# Mutations in an antibody Fv against a bacterial ribosomal subunit interface protein

Target, a bacterial ribosomal subunit interface protein: MRTNIKATGVELTAALKAYVDDKMSMLDKFVGGYEDVYADVEIGKRTKHHKTGDWFFAEANLYLSGRAARQVNEEADLYAAIDKMKDGLAALVRNREKRKNTLFRRGARRIKNFFRPGD

Starting Fv, with heavy (H:) and light (L:) chains each numbered sequentially: VH: QVQLVQSGAEVKKPGASVKVSCRASGYTITNTGISWVRQAPGQGLEWMGWILGGRDFPDYSQKLQGRVTMTTDTSTNTVYMELRTLQSDDTAVYYCAREPFPTTENGEGGAFDVWGQGTTVTVSS VL: DVVMTQSPLSLPVTLGQPASISCRSSQSLLLNGENYYLNWFQQGPGQSPRRLIYKASNRASGVPDRFSGSGSGTDFTLKISRVEAEDVGVYYCMQDVTTPYTFGGGTKVEIK

The predicted pose of the binder on its target:
Amino acid sequence: MRTNIKATGVELTAALKAYVDDKMSMLDKFVGGYEDVYADVEIGKRTKHHKTGDWFFAEANLYLSGRAARQVNEEADLYAAIDKMKDGLAALVRNREKRKNTLFRRGARRIKNFFRPGD
Amino acid sequence: QVQLVQSGAEVKKPGASVKVSCRASGYTITNTGISWVRQAPGQGLEWMGWILGGRDFPDYSQKLQGRVTMTTDTSTNTVYMELRTLQSDDTAVYYCAREPFPTTENGEGGAFDVWGQGTTVTVSS
Amino acid sequence: DVVMTQSPLSLPVTLGQPASISCRSSQSLLLNGENYYLNWFQQGPGQSPRRLIYKASNRASGVPDRFSGSGSGTDFTLKISRVEAEDVGVYYCMQDVTTPYTFGGGTKVEIK
């Protein structure tokens, strides 16, 4: 999928860009039923006021037919944050299908921040 | 201090394989890229490929695809490059070089801030 | 592949005088609208390369301030303001905007 990448507190090297693109491409098989699929990904380093050492984050907004799913992960390892961000997005897309199937029952648990209109 | 120390010189016959090691000290190879670059006698520099330390995520030059394998061993902080089916035009000095983790605190980005000392591989019949 | 073209191939210089090396790329080295991913290396006789300049104009740690890099887009320059004897060797530019990473052909700097 088309992926726009921003780096904050780290430099976006060719290697880091390739890693993000590879992880996002693993989602292609789950999003084939949507139009206008793309993602905005931010990766980087945060200052952790309450923890020792460097902390890294990966944040994505995945746009599926004009709706957005957002995932944020923080880890002590930048590549681990990217991995977990991809896994979280995969779960959000899968849970959309489960949510459709259970919406009929009323009282189905609302999945917070699943998709947002017009983001 | 950050160093990359490579294995010693090798003499090989055509058709053989060579495996060169690159041991890092002064930092952990996890989260950093290691490239391999070679230089034939009297020639310029040629990028062979890279691998992301601690991840099974290599990328090889198309010229060498199918003949080269790069691996990492995080327990020994070492990167390996294996070149198979050697030919006489594979005679070169082989370097490992790292990409620094590009943090704003260090102020450095770009590639190949540290190079290994080089490993001479001679392929002769 | 991004083709990197250096000139001159050979650069005889007089000690204490300036030197200038040109590098041109076959496509823009701008990544994500932010930085030009062009590096300069020096390789002394019998030595490994060492980095002088990264991201077109940033001097690497420990590199004397007589070295400077400039340029944008596809045209880049390395300058040595006052050549010293230790500056002999072959200079390479390299792009790291996309794989495969590619080097210029080299510029041999020699003292006259």

All structures and binding effects reported here were predicted by computation, and none was measured.

## The heavy-chain loops

The first candidate combined H:Phe57Val, H:Pro102Gln and L:Asp96Phe, and was predicted to come out behind the starting design. In CDR-H2, H:Phe57 had covered Ala18, Tyr19 and Asp22 on a target helix. H:Pro102 in CDR-H3 had shared a backbone hydrogen bond with target Glu11, while L:Asp96 in CDR-L3 only grazed target Ala14. The candidate could not be placed reliably, so lost aromatic surface and a more flexible CDR-H3 remained only possible causes.

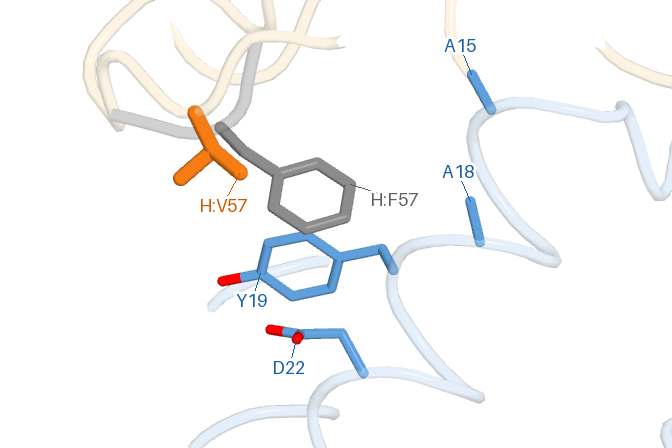
H:Phe57Val overlaid on the earlier pose, with the old side chain gray, the new one orange, and target Ala15, Ala18, Tyr19 and Asp22 blue. Each close-up shows one of several predicted models, with close polar atoms joined by dashes; a bond that most other predictions lack is treated as absent in the text.

The H:Arg55Lys, H:Phe101Ile and H:Thr103Gln mutant looked like a step backward in the predictions. H:Arg55 in CDR-H2 had formed salt bridges with target Asp77 and Asp83 and rested against Tyr79. In CDR-H3, H:Phe101 had met target Phe56, and H:Thr103 had made only marginal contact. No dependable complex emerged. Lysine keeps the charge but may span neighbouring carboxylates less well than arginine's broad guanidinium group.

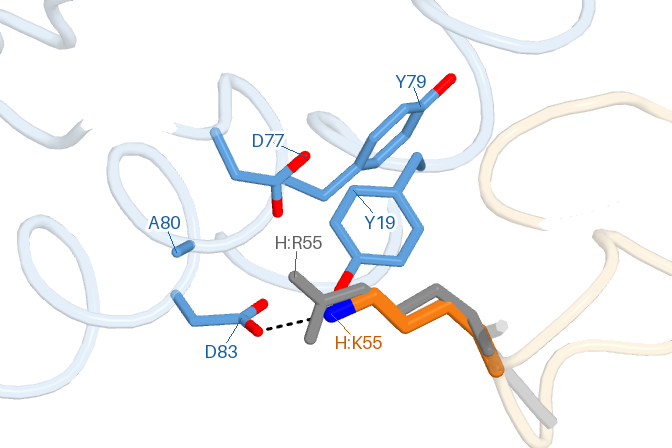
H:Arg55Lys beside target Tyr19, Asp77, Tyr79 and Asp83.

Together, H:Glu99Asp, H:Gly109Ser and H:Gly110Trp were expected to leave the Fv binding less tightly. These CDR-H3 positions had been peripheral, with H:Glu99 brushing target Ala15 and the glycines brushing target Glu11. The new binding geometry was uncertain, and the old contacts explained little. The loop may have needed glycine's small size or backbone freedom.

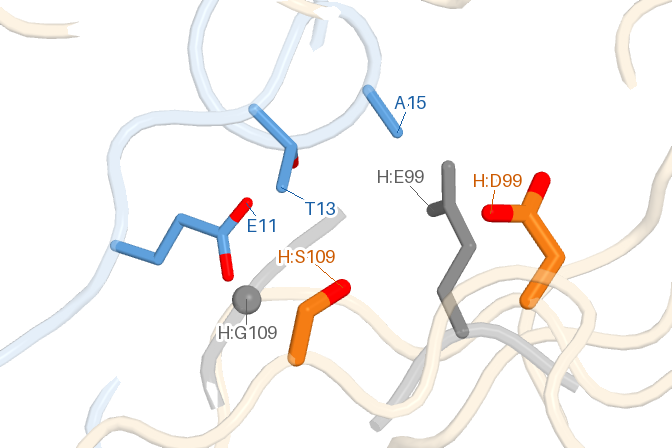
H:Gly109Ser and H:Glu99Asp near target Glu11, Thr13 and Ala15.

When H:Gly33Leu alone was put into CDR-H1, predicted affinity rose sharply, and this candidate became the running best. Glycine had made no lasting contact, whereas leucine reached Ala15 on the target helix. CDR-H3 also gained contacts: H:Pro102 met target Leu16, and H:Thr104 hydrogen-bonded to the backbone of target Gly9. Leucine probably filled an empty space beside the small, nonpolar alanine and helped seat the adjacent loop.

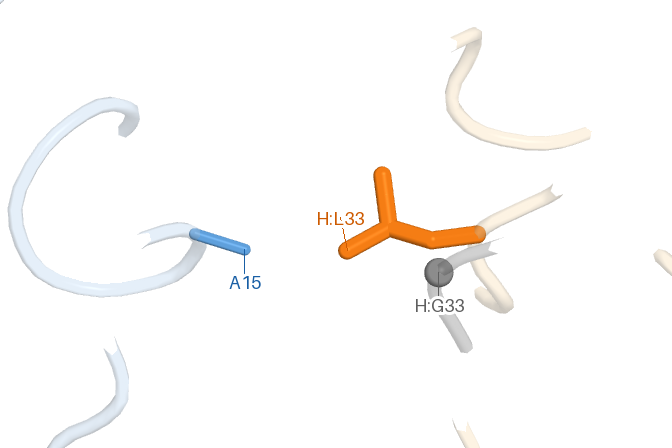
H:Gly33Leu facing target Ala15.

## CDR-L1 and CDR-H3 around the target's Glu11 loop

If tested, L:Leu31Phe was expected to come out far behind the running best. Leucine at this CDR-L1 position had touched target Thr13, and phenylalanine spread across Leu12, Thr13, Ala14 and Lys17, where the target loop enters the helix. However, H:Thr104 lost its hydrogen bond to target Gly9, and L:Lys55 no longer lay against target Glu11. In this setting, the ring's wider coverage apparently came at the expense of other interactions along the loop.

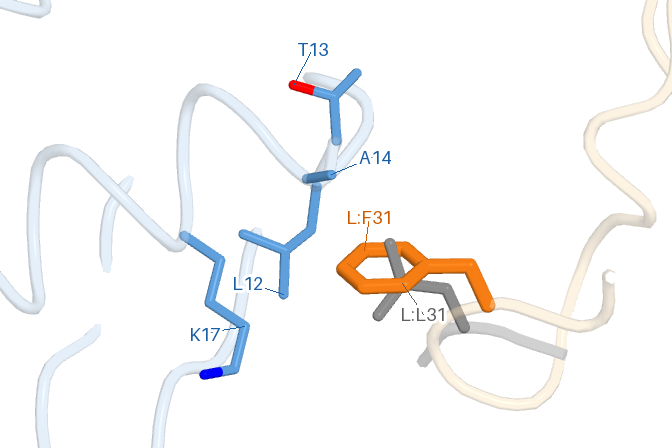
L:Leu31Phe with target Leu12, Thr13, Ala14 and Lys17.

The candidate carrying H:Phe101Ile, H:Thr103Ile and L:Leu31Phe looked like a large step backward in the modelling. H:Phe101 had engaged target Val10, Phe56 and Leu78, but isoleucine engaged Tyr79 instead. H:Ile103 only skimmed target Val10, and L:Phe31 covered the same patch as before. H:Asn31 gained packing with target Asp77, while H:Pro102 lost target Leu16. Thinner hydrophobic contact from CDR-H3 may have contributed, although L:Leu31Phe had already been costly alone.

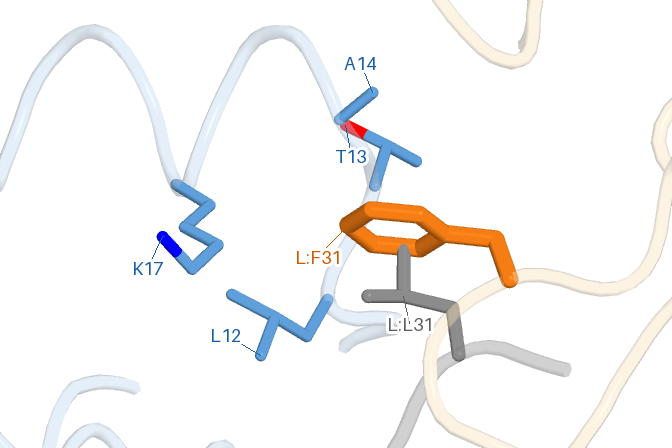
L:Leu31Phe in the triple mutant, beside target Leu12, Thr13, Ala14 and Lys17.

Combining H:Thr103Ile, L:Leu31Phe and L:Tyr37Arg was predicted to leave the Fv binding more tightly, and all three joined H:Leu33 in the running best. In CDR-L1, L:Arg37 replaced tyrosine's hydrogen bond and packing at target Glu11 with a salt bridge. H:Ile103 leaned on Lys45 in a target strand, where threonine had had no steady partner, and L:Phe31 again made its broad contact. H:Thr104 added a backbone-to-backbone hydrogen bond with target Gly9, though H:Pro102 lost target Leu16. Charge pairing may have secured the loop enough to accommodate the ring, but the arginine was never examined alone.

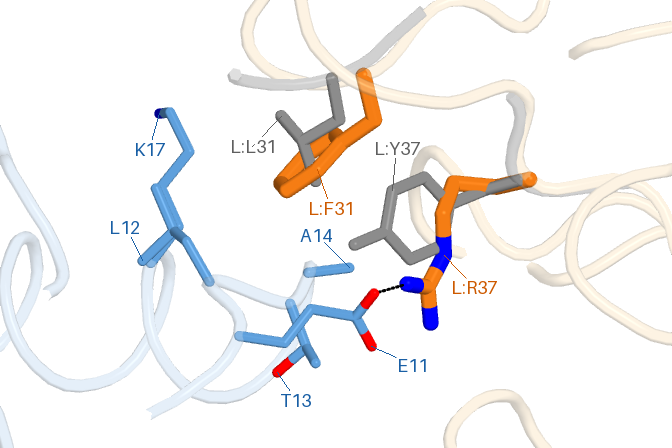
L:Leu31Phe and L:Tyr37Arg along target Glu11 to Ala14 and Lys17.

When H:Glu99Gln, H:Phe101Ile and L:Asn32Asp were introduced, computed affinity fell. H:Ile101 kept target Leu78 and exchanged Phe56 for Val10 and Tyr79. H:Gln99 grazed target Thr13 as glutamate had, and L:Asp32 in CDR-L1 retained asparagine's contact with target Leu12. These contacts did not explain the decline.

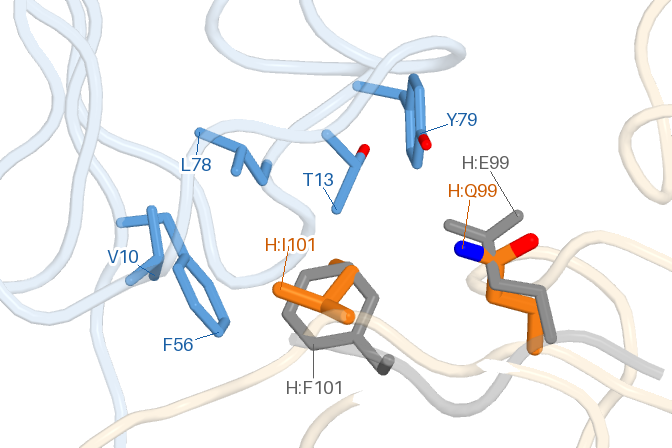
H:Phe101Ile and H:Glu99Gln among target Val10, Thr13, Phe56, Leu78 and Tyr79.

## Contacts along the target helices

A candidate with H:Leu52Val, H:Phe57Leu and L:Asn32Tyr was predicted to finish far behind the running best. In CDR-H2, H:Leu52 had lain against target Tyr19 and Tyr79, next to the helical patch under H:Phe57. L:Asn32 had adjoined target Leu12. No trustworthy placement was obtained. Shrinking both CDR-H2 side chains may have loosened their fit against the tyrosines, and the bulkier L:Tyr32 may have crowded the target loop.

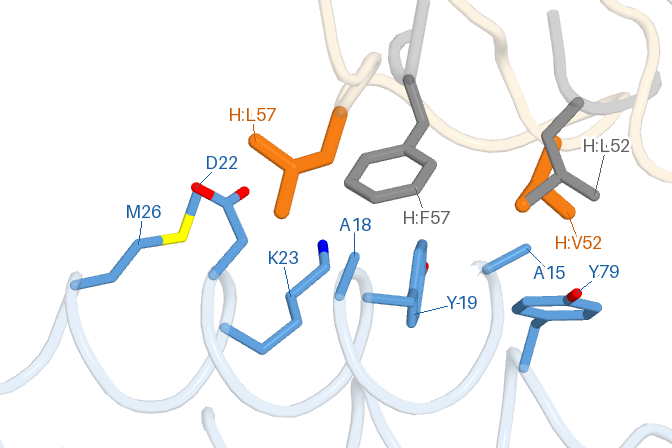
H:Phe57Leu and H:Leu52Val with nearby target residues, including Ala18, Tyr19, Asp22 and Tyr79.

The H:Asn31Glu, H:Glu99Val and L:Phe31Arg mutant appeared, by computation, to be a major setback. H:Asn31 in CDR-H1 had hydrogen-bonded to target Asp77 and touched Tyr79, while H:Glu99 had scarcely reached target Thr13. With the new complex unresolved, plausible causes included repulsion between H:Glu31 and target Asp77, and a positive L:Arg31 replacing the ring beside target Lys17.

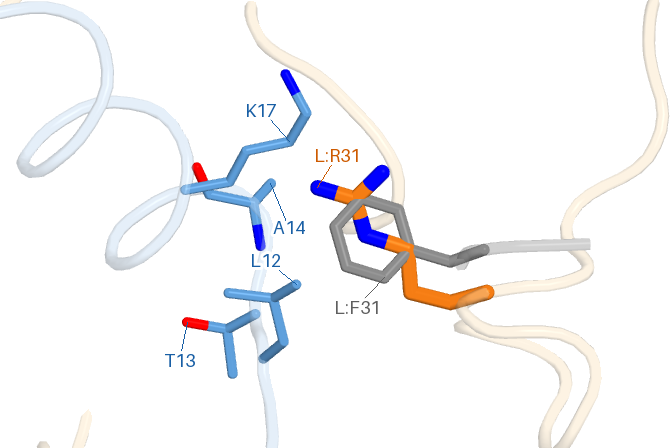
L:Phe31Arg near target Leu12, Thr13, Ala14 and Lys17.

H:Phe57Val, H:Thr104Ser and L:Phe31Tyr were expected to leave the Fv binding much less tightly. Besides hydrogen-bonding to target Gly9, H:Thr104 had nestled against Gly9, Val10 and Glu11, and serine lacks its methyl group. Valine removed the ring over target Ala18, Tyr19 and Asp22, while tyrosine added a hydroxyl to the ring at the loop-to-helix junction. Any of these could have mattered, since the candidate's orientation on the target was uncertain.

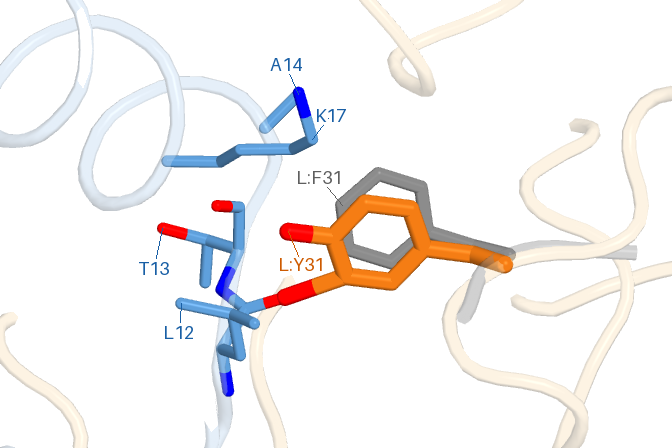
L:Phe31Tyr near target Leu12, Thr13, Ala14 and Lys17.

## Hydrophobic patches and their charged neighbours

When H:Phe101Ile, L:Asn32Asp and L:Pro100Arg were put into the binder, predicted affinity rose, and all three were carried into the running best. H:Ile101 again traded target Phe56 for Val10 and Tyr79 while keeping Leu78. L:Asp32 eased away from target Leu12, and H:Asn31 lost target Tyr79. In CDR-L3, neither L:Pro100 nor L:Arg100 held a steady contact, but neighbouring L:Thr99 now met target Ala14. The first two mutations had fared worse alongside H:Glu99Gln, which suggested a benefit from keeping H:Glu99, from reshaping CDR-L3, or both.

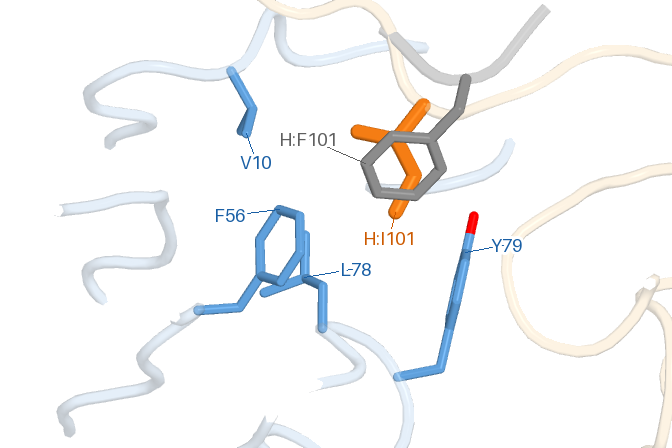
H:Phe101Ile among target Val10, Phe56, Leu78 and Tyr79.

On its own, H:Phe57Ser was predicted to trail the running best. Phenylalanine had covered target Ala18, Tyr19 and Asp22, whereas serine hardly reached Tyr19. H:Trp50 also lost target Ala15, although H:Ile101 gained target Leu16. This single mutation supported the inference that the helix face preferred a large nonpolar surface to a small polar one.

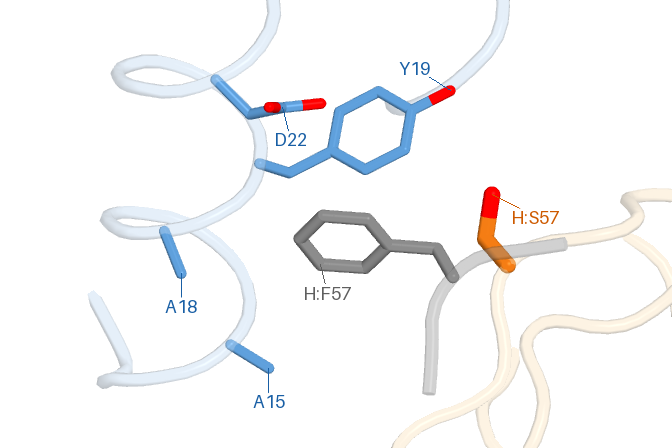
H:Phe57Ser opposite target Ala15, Ala18, Tyr19 and Asp22.

The H:Ile103Leu mutant looked essentially neutral in the predictions and was not adopted. In the running best, isoleucine sat against the target strand residues Lys45 and Phe56. Leucine made only light contact with these and with target Gly9 and Val10. This position seemed tolerant of a differently branched hydrophobic side chain of equal size.

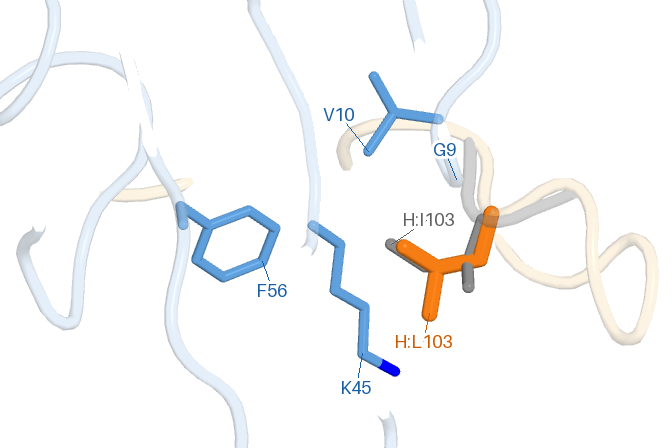
H:Ile103Leu with target Gly9, Val10, Lys45 and Phe56.

L:Lys55Asn in CDR-L2 was expected to leave the Fv binding about as tightly, and lysine was retained. Its salt bridge and packing with target Glu11 gave way to a hydrogen bond. A neutral polar partner may have sufficed because L:Arg37 still supplied a positive charge to the same glutamate.

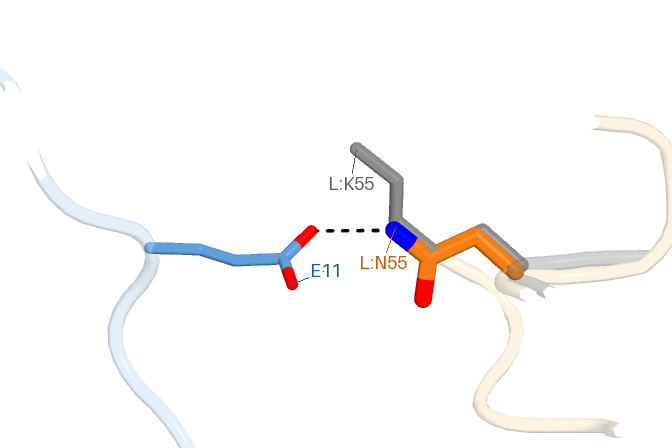
L:Lys55Asn beside target Glu11.

With H:Asn31Asp, H:Ile101Glu and H:Glu105Tyr in the binder, modelled affinity dropped. H:Asp31 touched target Tyr79 but brought a negative charge close to Asp77. H:Glu101 gave up isoleucine's contacts with target Val10, Leu78 and Tyr79, and H:Tyr105 reduced a CDR-H3 salt bridge with target Lys45 to a glancing contact. H:Pro102 also lost target Thr13, H:Ile103 lost target Lys45, and H:Thr104 lost its backbone-to-backbone bond with target Gly9. Poorer charge matching and a loosened CDR-H3 probably shared responsibility.

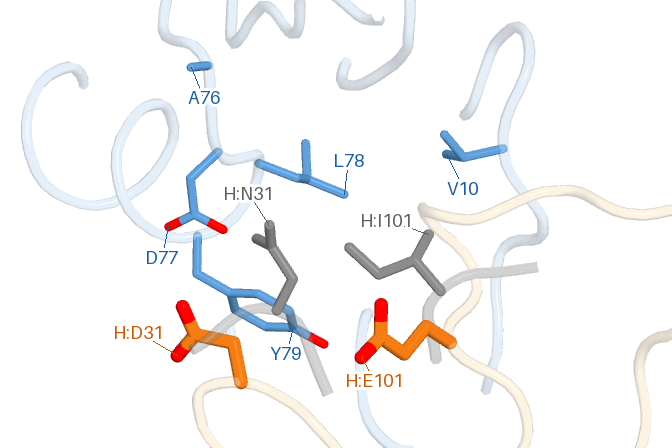
H:Asn31Asp and H:Ile101Glu near target Val10, Asp77, Leu78 and Tyr79.

## The interface as a whole

The best design carried H:Gly33Leu, H:Phe101Ile, H:Thr103Ile, L:Leu31Phe, L:Asn32Asp, L:Tyr37Arg and L:Pro100Arg. It was predicted to bind far better than the starting Fv, through a confidently modelled interface.

Its sequence was: VH: QVQLVQSGAEVKKPGASVKVSCRASGYTITNTLISWVRQAPGQGLEWMGWILGGRDFPDYSQKLQGRVTMTTDTSTNTVYMELRTLQSDDTAVYYCAREPIPITENGEGGAFDVWGQGTTVTVSS VL: DVVMTQSPLSLPVTLGQPASISCRSSQSLLFDGENYRLNWFQQGPGQSPRRLIYKASNRASGVPDRFSGSGSGTDFTLKISRVEAEDVGVYYCMQDVTTRYTFGGGTKVEIK

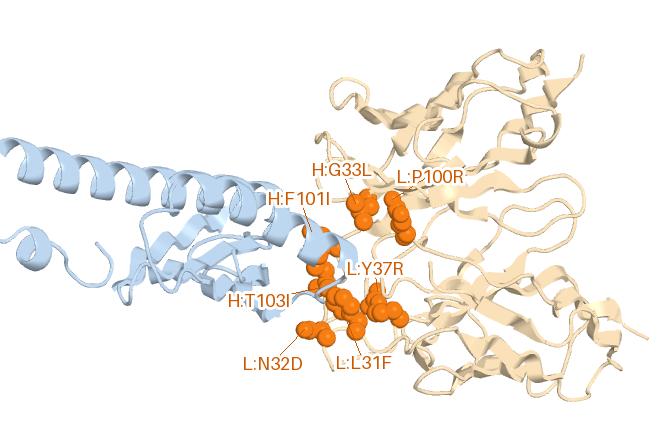
The whole final complex, with the target pale blue, the binder pale orange, and side chains that differ from the start as orange spheres.

On the target helices, the predictions favored substantial hydrophobic side chains: H:Leu33 and H:Trp50 at Ala15, H:Leu52 and H:Phe57 around Tyr19, and H:Ile101 at Leu78 and Tyr79. Of these, H:Leu33 provided the only gain traced to a single mutation. Along the target's Gly9 to Thr13 loop, they favored hydrogen bonds to the backbone from H:Pro102 and H:Thr104. The target's charges were matched by H:Arg55 at Asp77 and Asp83, H:Glu105 at Lys45, and L:Arg37 at Glu11, where either L:Lys55 or L:Asn55 served alongside it.

The predictions argued against shrinking H:Phe57. Less certainly, because the mutations came in groups, they disfavored acidic replacements for H:Asn31 or H:Ile101 and substitutions of H:Glu99. Wider contact was not enough by itself: L:Leu31Phe was strongly unfavorable alone and entered the running best only together with H:Thr103Ile and L:Tyr37Arg.